Biochemist: The target is a Roadblock/LAMTOR2 domain-containing protein from Chloroflexineae: MNVTTILNETITSVKGAQFAGIVGTDGLGVAMAYHPATAELDLDIELAELELAELASRATAAAARIGAGFVRDLVIETDVLLMLAIQIMPGYYGVLGVLSEMANLGKARFALQAMVERLRTEL

The starting binder is a nanobody, numbered sequentially along its chain: EVQLLESGGGEVQPGGSLRLSCAASGFAVSSHWTSWYRQAPGKQREWVSTILSEGFTFYAESVKGRFTISRDNAKNTLYLQMSSLRAEDTAVYYCAKLDLEDGYPRKDTKKYWGQGTLVTVKP

A model of the two together, with the target as the first chain:
């Protein structure tokens, strides 16, 4: 019930945020919310979600192979989009995508961490 | 048939207020993303505000704190309350229904438009 509310509130709290959600490393999306202005962009947000899930899965496997423990967060900054993933629980990541031109990495990371903490109490 | 009819436009002084209405038929405003856009003379149409089917509201940075989107589900009507109006708010205002084909807002998301209502803020 409150998952969608948490996602939308996270989007409104971060200038430039385009999407927020929960993705599973097995490729199954759990929940996603989108900023309406995303419809004005020439971006494939659905593919960005899938690519983030895949990258989180590969990073997890790589960390395990080298004995580095769990991946705490993943940050990908491109010319257009800053994308972050933070682990909620094994196999599930909270994700946040923010327009790079408007992004502040520290604020985005803080907001995503807060989102993840809220999601843990609901899951 | 989807129909959208805007009204409430007019001429105002800087700092003034107006309330725009959009009477909708052929769909329920409570079940869809509905938005306001505007187009100033010689400019491209730009997004102003959206209310999601679940009731969350989003605003363009240029209008945050001055404009409020709302709806009356019983009258099937979308509203835009505009306050602290400025000369740069002069535009034809359009309401729109967004057709989210696969649940993802994209640049090619089909939009249904009204005919628009003119708002003029005098210098």
């Amino acid at each position: 019930m409150n998952v969608t509310t948490i996602l939308n509130e996270t989007i409104t709290s971060v200038k430039g945020a385009q999407f927020a959600g929960i993705v599973g490393t097995d490729g199954l999306g759990v929940a996603m919310a989108y900023h309406p202005a995303t419809a004005e962009l020439d971006l494939d947000i659905e593919l960005a979600e899938l690519e983030l899930a895949e990258l989180a899965s590969r990073a997890t496997a790589a960390a395990a192979r080298i004995g580095a423990g769990f991946v705490r967060d993943l940050v990908i900054e491109t010319d257009v989009l800053l994308m972050l993933a933070i682990q909620i629980m094994p196999g599930y990541y909270g994700v946040l995508g923010v327009l790079s031109e408007m992004a502040n990495l520290g604020k985005a990371r803080f907001a995503l961490q807060a989102m993840v903490e809220r999601l843990r109490t609901e899951l | 048939e989807v129909q959208l009819l805007e009204s409430g436009g007019g001429e105002v002084q800087p700092g003034g207020s107006l309330r725009l209405s959009c009477a909708a038929s052929g769909f329920a405003v409570s079940s869809h993303w509905t938005s306001w856009y505007r187009q100033a003379p010689g400019k491209q149409r730009e997004w102003v505000s959206t209310i999601l089917s679940e009731g969350f509201t989003f605003y363009a940075e240029s209008v945050k704190g001055r404009f409020t989107i709302s709806r009356d589900n019983a009258k099937n009507t979308l509203y835009l309350q505009m306050s602290s109006l400025r000369a740069e708010d002069t535009a034809v205002y359009y309401c729109a229904k967004l057709d989210l084909e696969d649940g993802y807002p994209r640049k090619d998301t089909k939009k249904y438009w009204g005919q628009g209502t003119l708002v003029t803020v005098k210098p």

Where does it sit?

Structural biologist: Every structure and outcome here is a model's prediction, not an experimental result. The binder's Trp33, Trp47, Thr50 and Phe58 gather around target Pro36. CDR2 meets the target helix carrying Asn8, while CDR3 reaches target Tyr34 and Glu46.

Biochemist: In CDR3, Leu98 only grazes target Ala39. Does Leu98 to Trp reduce affinity?

Structural biologist: No, predicted affinity rises greatly, making this the running best. Trp98 rests against target Ala39, so its larger ring probably fills space that leucine leaves empty.

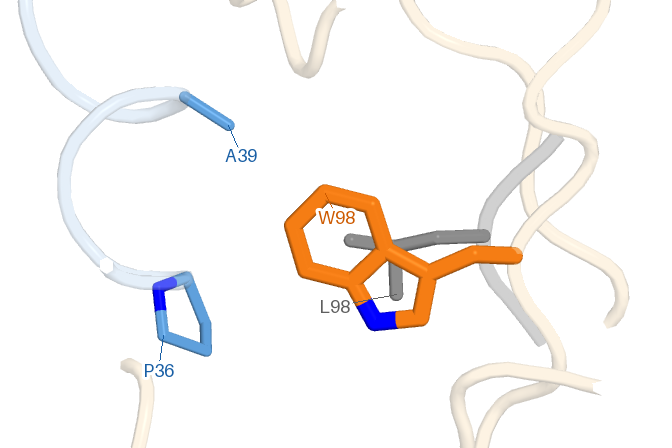
Leu98 to Trp, with the old side chain gray, the new one orange, and target Pro36 and Ala39 blue. Throughout, dashed lines are the polar contacts of just the one model drawn; only those that persist from model to model count as bonds in the text.

Biochemist: In CDR2, Leu52 skims target Asn8 and Pro36, and Phe58 covers target Ile11, Thr12, His35 and Pro36. CDR3's Pro105 meets target Tyr34. Is combining Leu52 to Thr, Phe58 to Trp and Pro105 to Ser likely to harm binding?

Structural biologist: Yes, severe harm is predicted. No reliable pose emerges, so contacts cannot explain why.

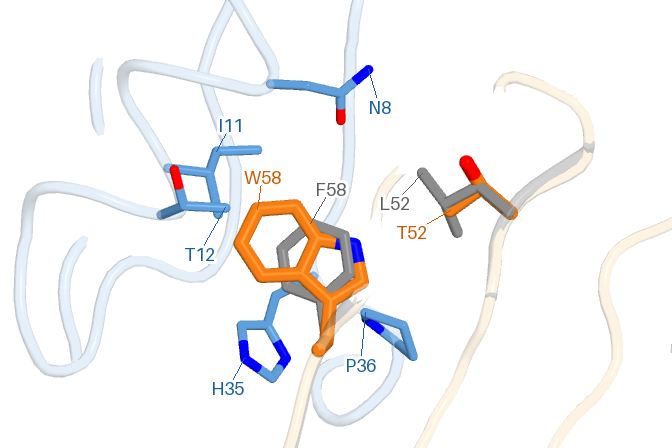
Phe58 to Trp and Leu52 to Thr, overlaid on the earlier pose beside target Asn8, Ile11, Thr12, His35 and Pro36.

Biochemist: Trp98 contacts target Ala39, while CDR3's Tyr104 lies against target Tyr34 and Glu46 and hydrogen-bonds to target Glu49. With Trp98 to Leu and Tyr104 to Gly, how does binding compare with the running best?

Structural biologist: It is predicted to be weaker. Both smaller residues hardly reach their partners, suggesting lost packing.

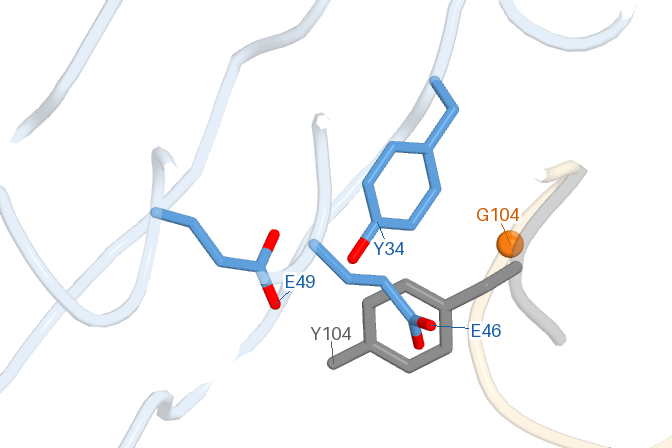
Tyr104 to Gly beside target Tyr34, Glu46 and Glu49.

Biochemist: Do Phe58 to Leu, at the target's Ile11 and Pro36 patch, and Tyr104 to Arg, at target Tyr34 and Glu49, weaken or strengthen the association?

Structural biologist: They weaken it in the model. Arg104 gains a salt bridge to target Glu49, but Leu58 loses target Ile11, which may outweigh that gain.

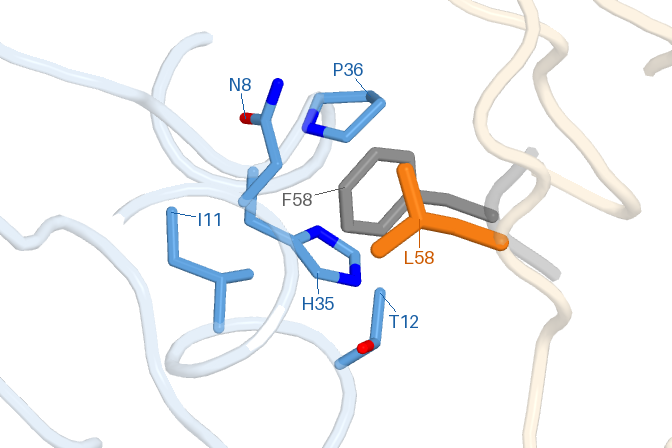
Phe58 to Leu beside target Ile11, Thr12, His35 and Pro36.

Biochemist: CDR3's Asp102 sits near the like-charged target Glu46. Does Asp102 to Phe, with Phe58 to Met at the target's Ile11 patch, reduce affinity?

Structural biologist: Yes, computed affinity falls. Phe102 finds no lasting partner, and Met58 reaches target Asn8 but loses target Ile11. A flexible chain may fit there less well than the flat ring.

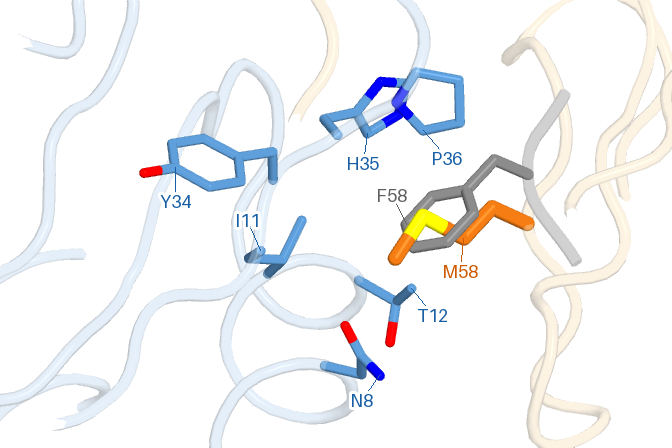
Phe58 to Met beside target Asn8, Ile11, Thr12, His35 and Pro36.

Biochemist: CDR2's Thr50 and Glu54 touch target Pro36 and Thr4 respectively, and Tyr104 bonds to target Glu49. Are Thr50 to Met, Glu54 to Ser and Tyr104 to His together likely to be harmful?

Structural biologist: Yes, they are predicted to be very harmful. The binder cannot be placed reliably, leaving the cause open.

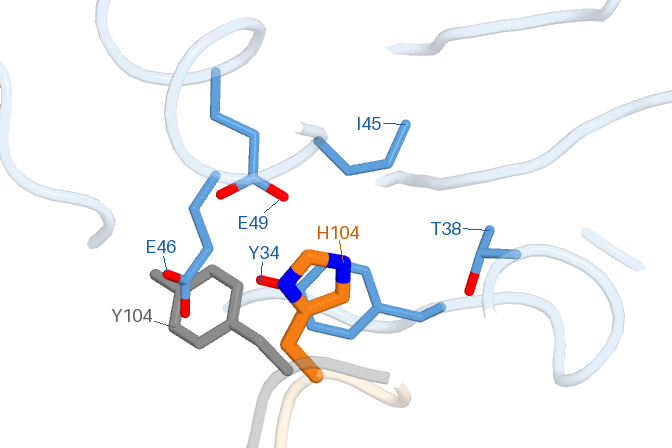
Tyr104 to His beside target Tyr34, Glu46 and Glu49.

Biochemist: CDR1's Trp33 presses on target Pro36, which Leu52 only brushes, and CDR2's Thr57 grazes target Thr12. Describe binding with Trp33 to Tyr, Leu52 to Val and Thr57 to Tyr.

Structural biologist: It is modelled as far weaker than the running best. Val52 and Tyr57 remain marginal, while Tyr33 loses steady contact, making the missing tryptophan a plausible cause.

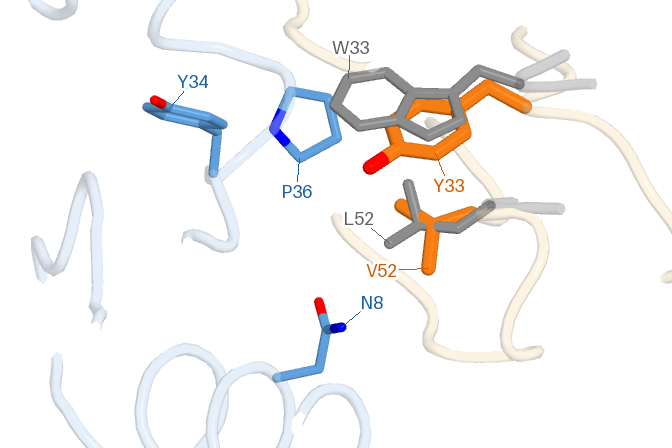
Leu52 to Val and Trp33 to Tyr beside target Asn8, Tyr34 and Pro36.

Biochemist: Asp102 still faces target Glu46, and Tyr104 target Tyr34, Glu46 and Glu49. Do Asp102 to Asn and Tyr104 to Arg weaken or strengthen the association?

Structural biologist: They are predicted to strengthen it, and both join Trp98 in the running best. Arg104 keeps the packing, hydrogen-bonds to target Tyr34 and forms a salt bridge with target Glu49. Asn102 has no steady contact but removes a negative charge. Both plausibly suit this acidic surface, though neither is tested alone.

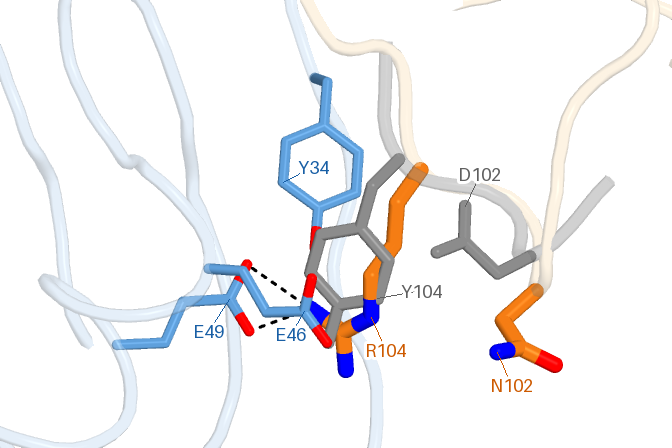
Tyr104 to Arg and Asp102 to Asn beside target Tyr34, Glu46 and Glu49.

Biochemist: CDR1's Ala28 has no regular target contact. Does Ala28 to Thr reduce affinity?

Structural biologist: No, predicted affinity holds about steady. Thr28 has no partner either, and the running best stays.

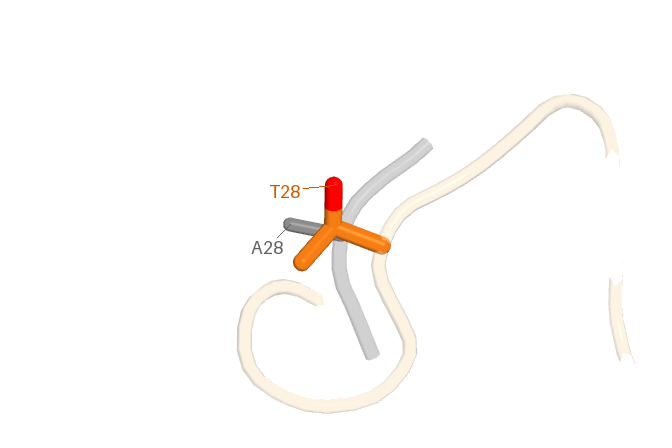
Ala28 to Thr, with no target residue close enough to draw.

Biochemist: CDR2's Phe56 lies along target Asn8, Glu9 and Thr12, and Arg104 pairs with target Glu49. Is Phe56 to Thr with Arg104 to Tyr likely to hurt binding?

Structural biologist: Yes, harm is expected. Thr56 retains only target Asn8 and Tyr104 only target Tyr34, so lost packing and the lost salt bridge may both matter.

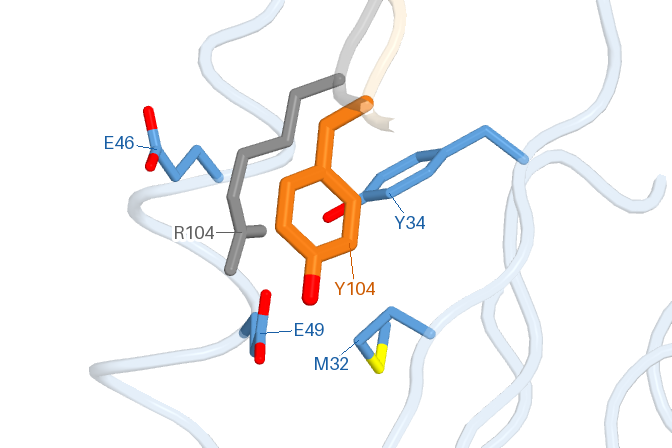
Arg104 to Tyr beside target Tyr34, Glu46 and Glu49.

Biochemist: Arg104 and Pro105 both lean on target Tyr34. How does the variant with Arg104 to Gln and Pro105 to Thr bind?

Structural biologist: Far more weakly than the running best, by prediction, and without a dependable pose. Losing the charge and proline's rigidity could contribute, but that is conjecture.

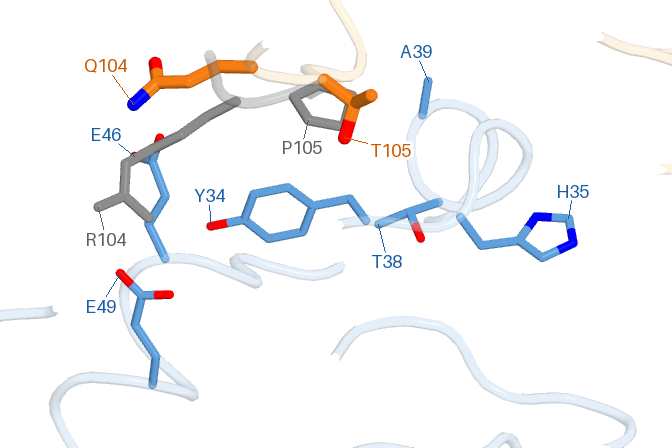
Arg104 to Gln and Pro105 to Thr beside target Tyr34, Glu46 and Glu49.

Biochemist: Glu54 now hydrogen-bonds to target Asn8, which Leu52 skims. Do Leu52 to Tyr and Glu54 to Arg weaken or strengthen the association?

Structural biologist: They greatly weaken the modelled association. The pose is too uncertain to tell whether bulk or charge is responsible.

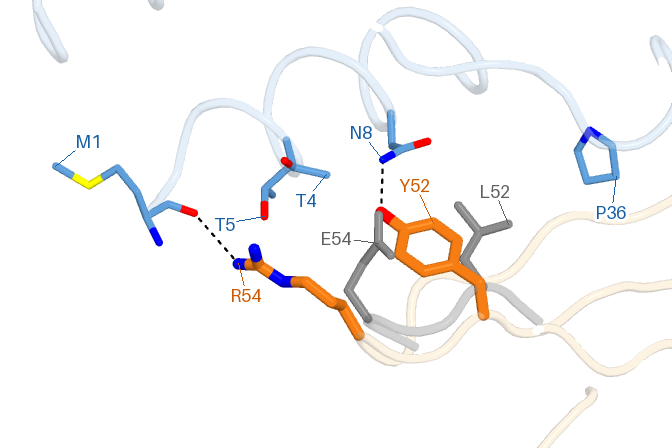
Glu54 to Arg and Leu52 to Tyr beside target Thr4, Asn8 and Pro36.

Biochemist: Does Phe56 to Ser alone, replacing the ring on target Asn8, Glu9 and Thr12, reduce affinity?

Structural biologist: Yes, predicted affinity drops. Ser56 touches only target Asn8, suggesting this helix needs broader coverage. Farther away, the binder's Arg104 also trades its salt bridge for other contacts.

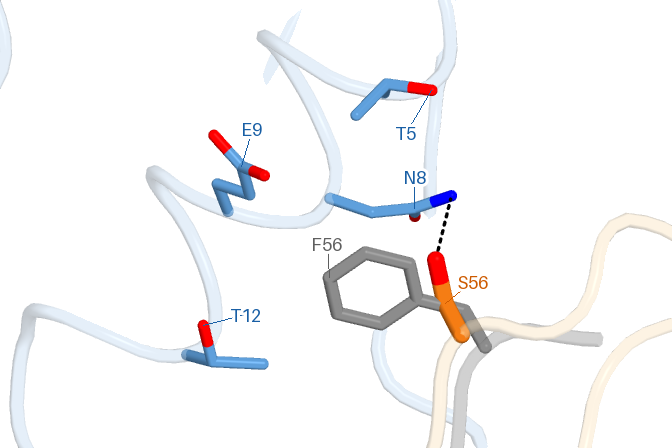
Phe56 to Ser beside target Thr5, Asn8, Glu9 and Thr12.

Biochemist: Ala28 and CDR3's Asp99 and Lys111 all lack stable target contacts. Is combining Ala28 to Thr, Asp99 to Glu and Lys111 to Arg likely to be harmful?

Structural biologist: No, a benefit is predicted, and all three enter the running best. Arg111 forms a salt bridge with target Glu40, while Thr28 and Glu99 stay unengaged. Arginine's longer reach is a plausible explanation, though no variant isolates it.

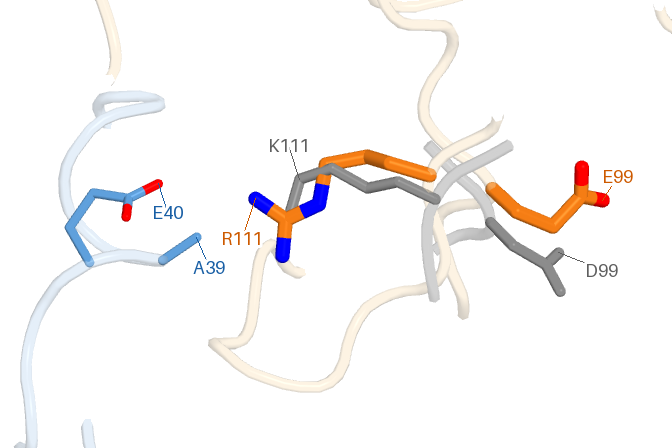
Lys111 to Arg and Asp99 to Glu beside target Ala39 and Glu40.

Biochemist: Phe56 now covers target Thr5, Asn8 and Glu9, and Pro105 meets target Tyr34. CDR3's Lys107 pairs with target Asp42 and makes a backbone hydrogen bond to target Ala39. Describe binding with Phe56 to Tyr, Pro105 to Tyr and Lys107 to Tyr.

Structural biologist: Computed binding is far weaker than for the running best. Tyrosine cannot keep lysine's salt bridge, but without a trustworthy pose the cause is unresolved.

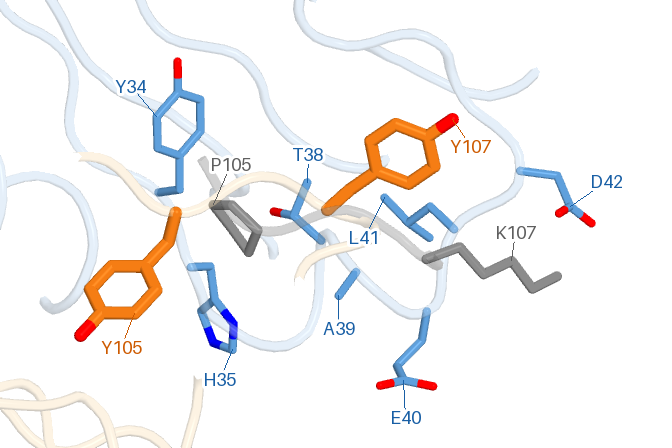
Lys107 to Tyr and Pro105 to Tyr, overlaid on the earlier pose beside target Tyr34, Ala39 and Asp42.

Biochemist: Phe56 lies on that same target helix, and Arg104 and Pro105 on target Tyr34. Do Phe56 to His, Arg104 to Thr and Pro105 to Ser weaken or strengthen the association?

Structural biologist: They are predicted to weaken it sharply. His56 loses target Thr5, Thr104 disengages, and Ser105 scarcely reaches target Tyr34. The binder's Lys107 also loses its backbone bond, suggesting CDR3 sits less securely.

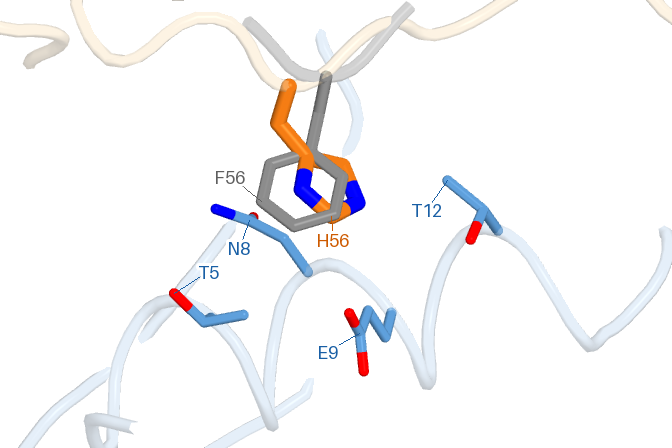
Phe56 to His beside target Thr5, Asn8, Glu9 and Thr12.

Biochemist: Which design is best overall?

Structural biologist: The one carrying Ala28 to Thr, Leu98 to Trp, Asp99 to Glu, Asp102 to Asn, Tyr104 to Arg and Lys111 to Arg. Its interface is confidently modelled, and it is predicted to bind far better than the start: EVQLLESGGGEVQPGGSLRLSCAASGFTVSSHWTSWYRQAPGKQREWVSTILSEGFTFYAESVKGRFTISRDNAKNTLYLQMSSLRAEDTAVYYCAKWELENGRPRKDTKRYWGQGTLVTVKP

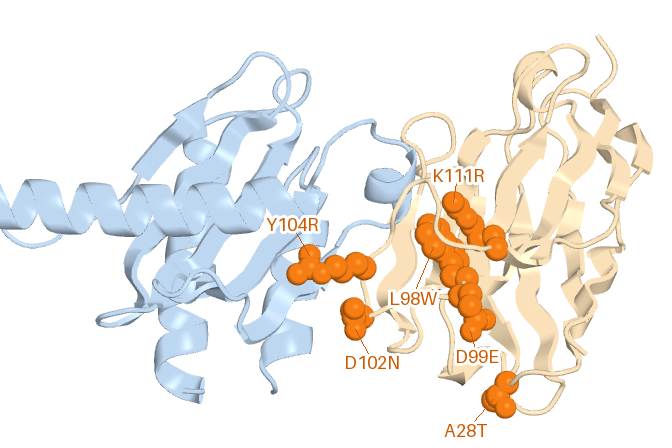
The final complex, with the target pale blue, the binder pale orange and the changed side chains as orange spheres.

Biochemist: What does this target want from a binder?

Structural biologist: The predictions favor aromatic packing: binder Trp33, Trp47 and Phe58 around target Pro36, binder Phe56 along the helix bearing target Asn8, and binder Trp98 on target Ala39. Of these, only Trp98 and Phe56 are supported by single changes.

They also favor positive CDR3 side chains facing the target's acids, with binder Arg104, Arg106, Lys107 and Arg111 pairing with target Glu49, Glu46, Asp42 and Glu40 respectively. Neutral Asn102 may help by easing repulsion.

They argue against shrinking the binder's Phe56 or Trp98. Every variant replacing its Leu52, Glu54, Phe58 or Pro105 also fares worse, always alongside other changes, so keeping those is the cautious choice.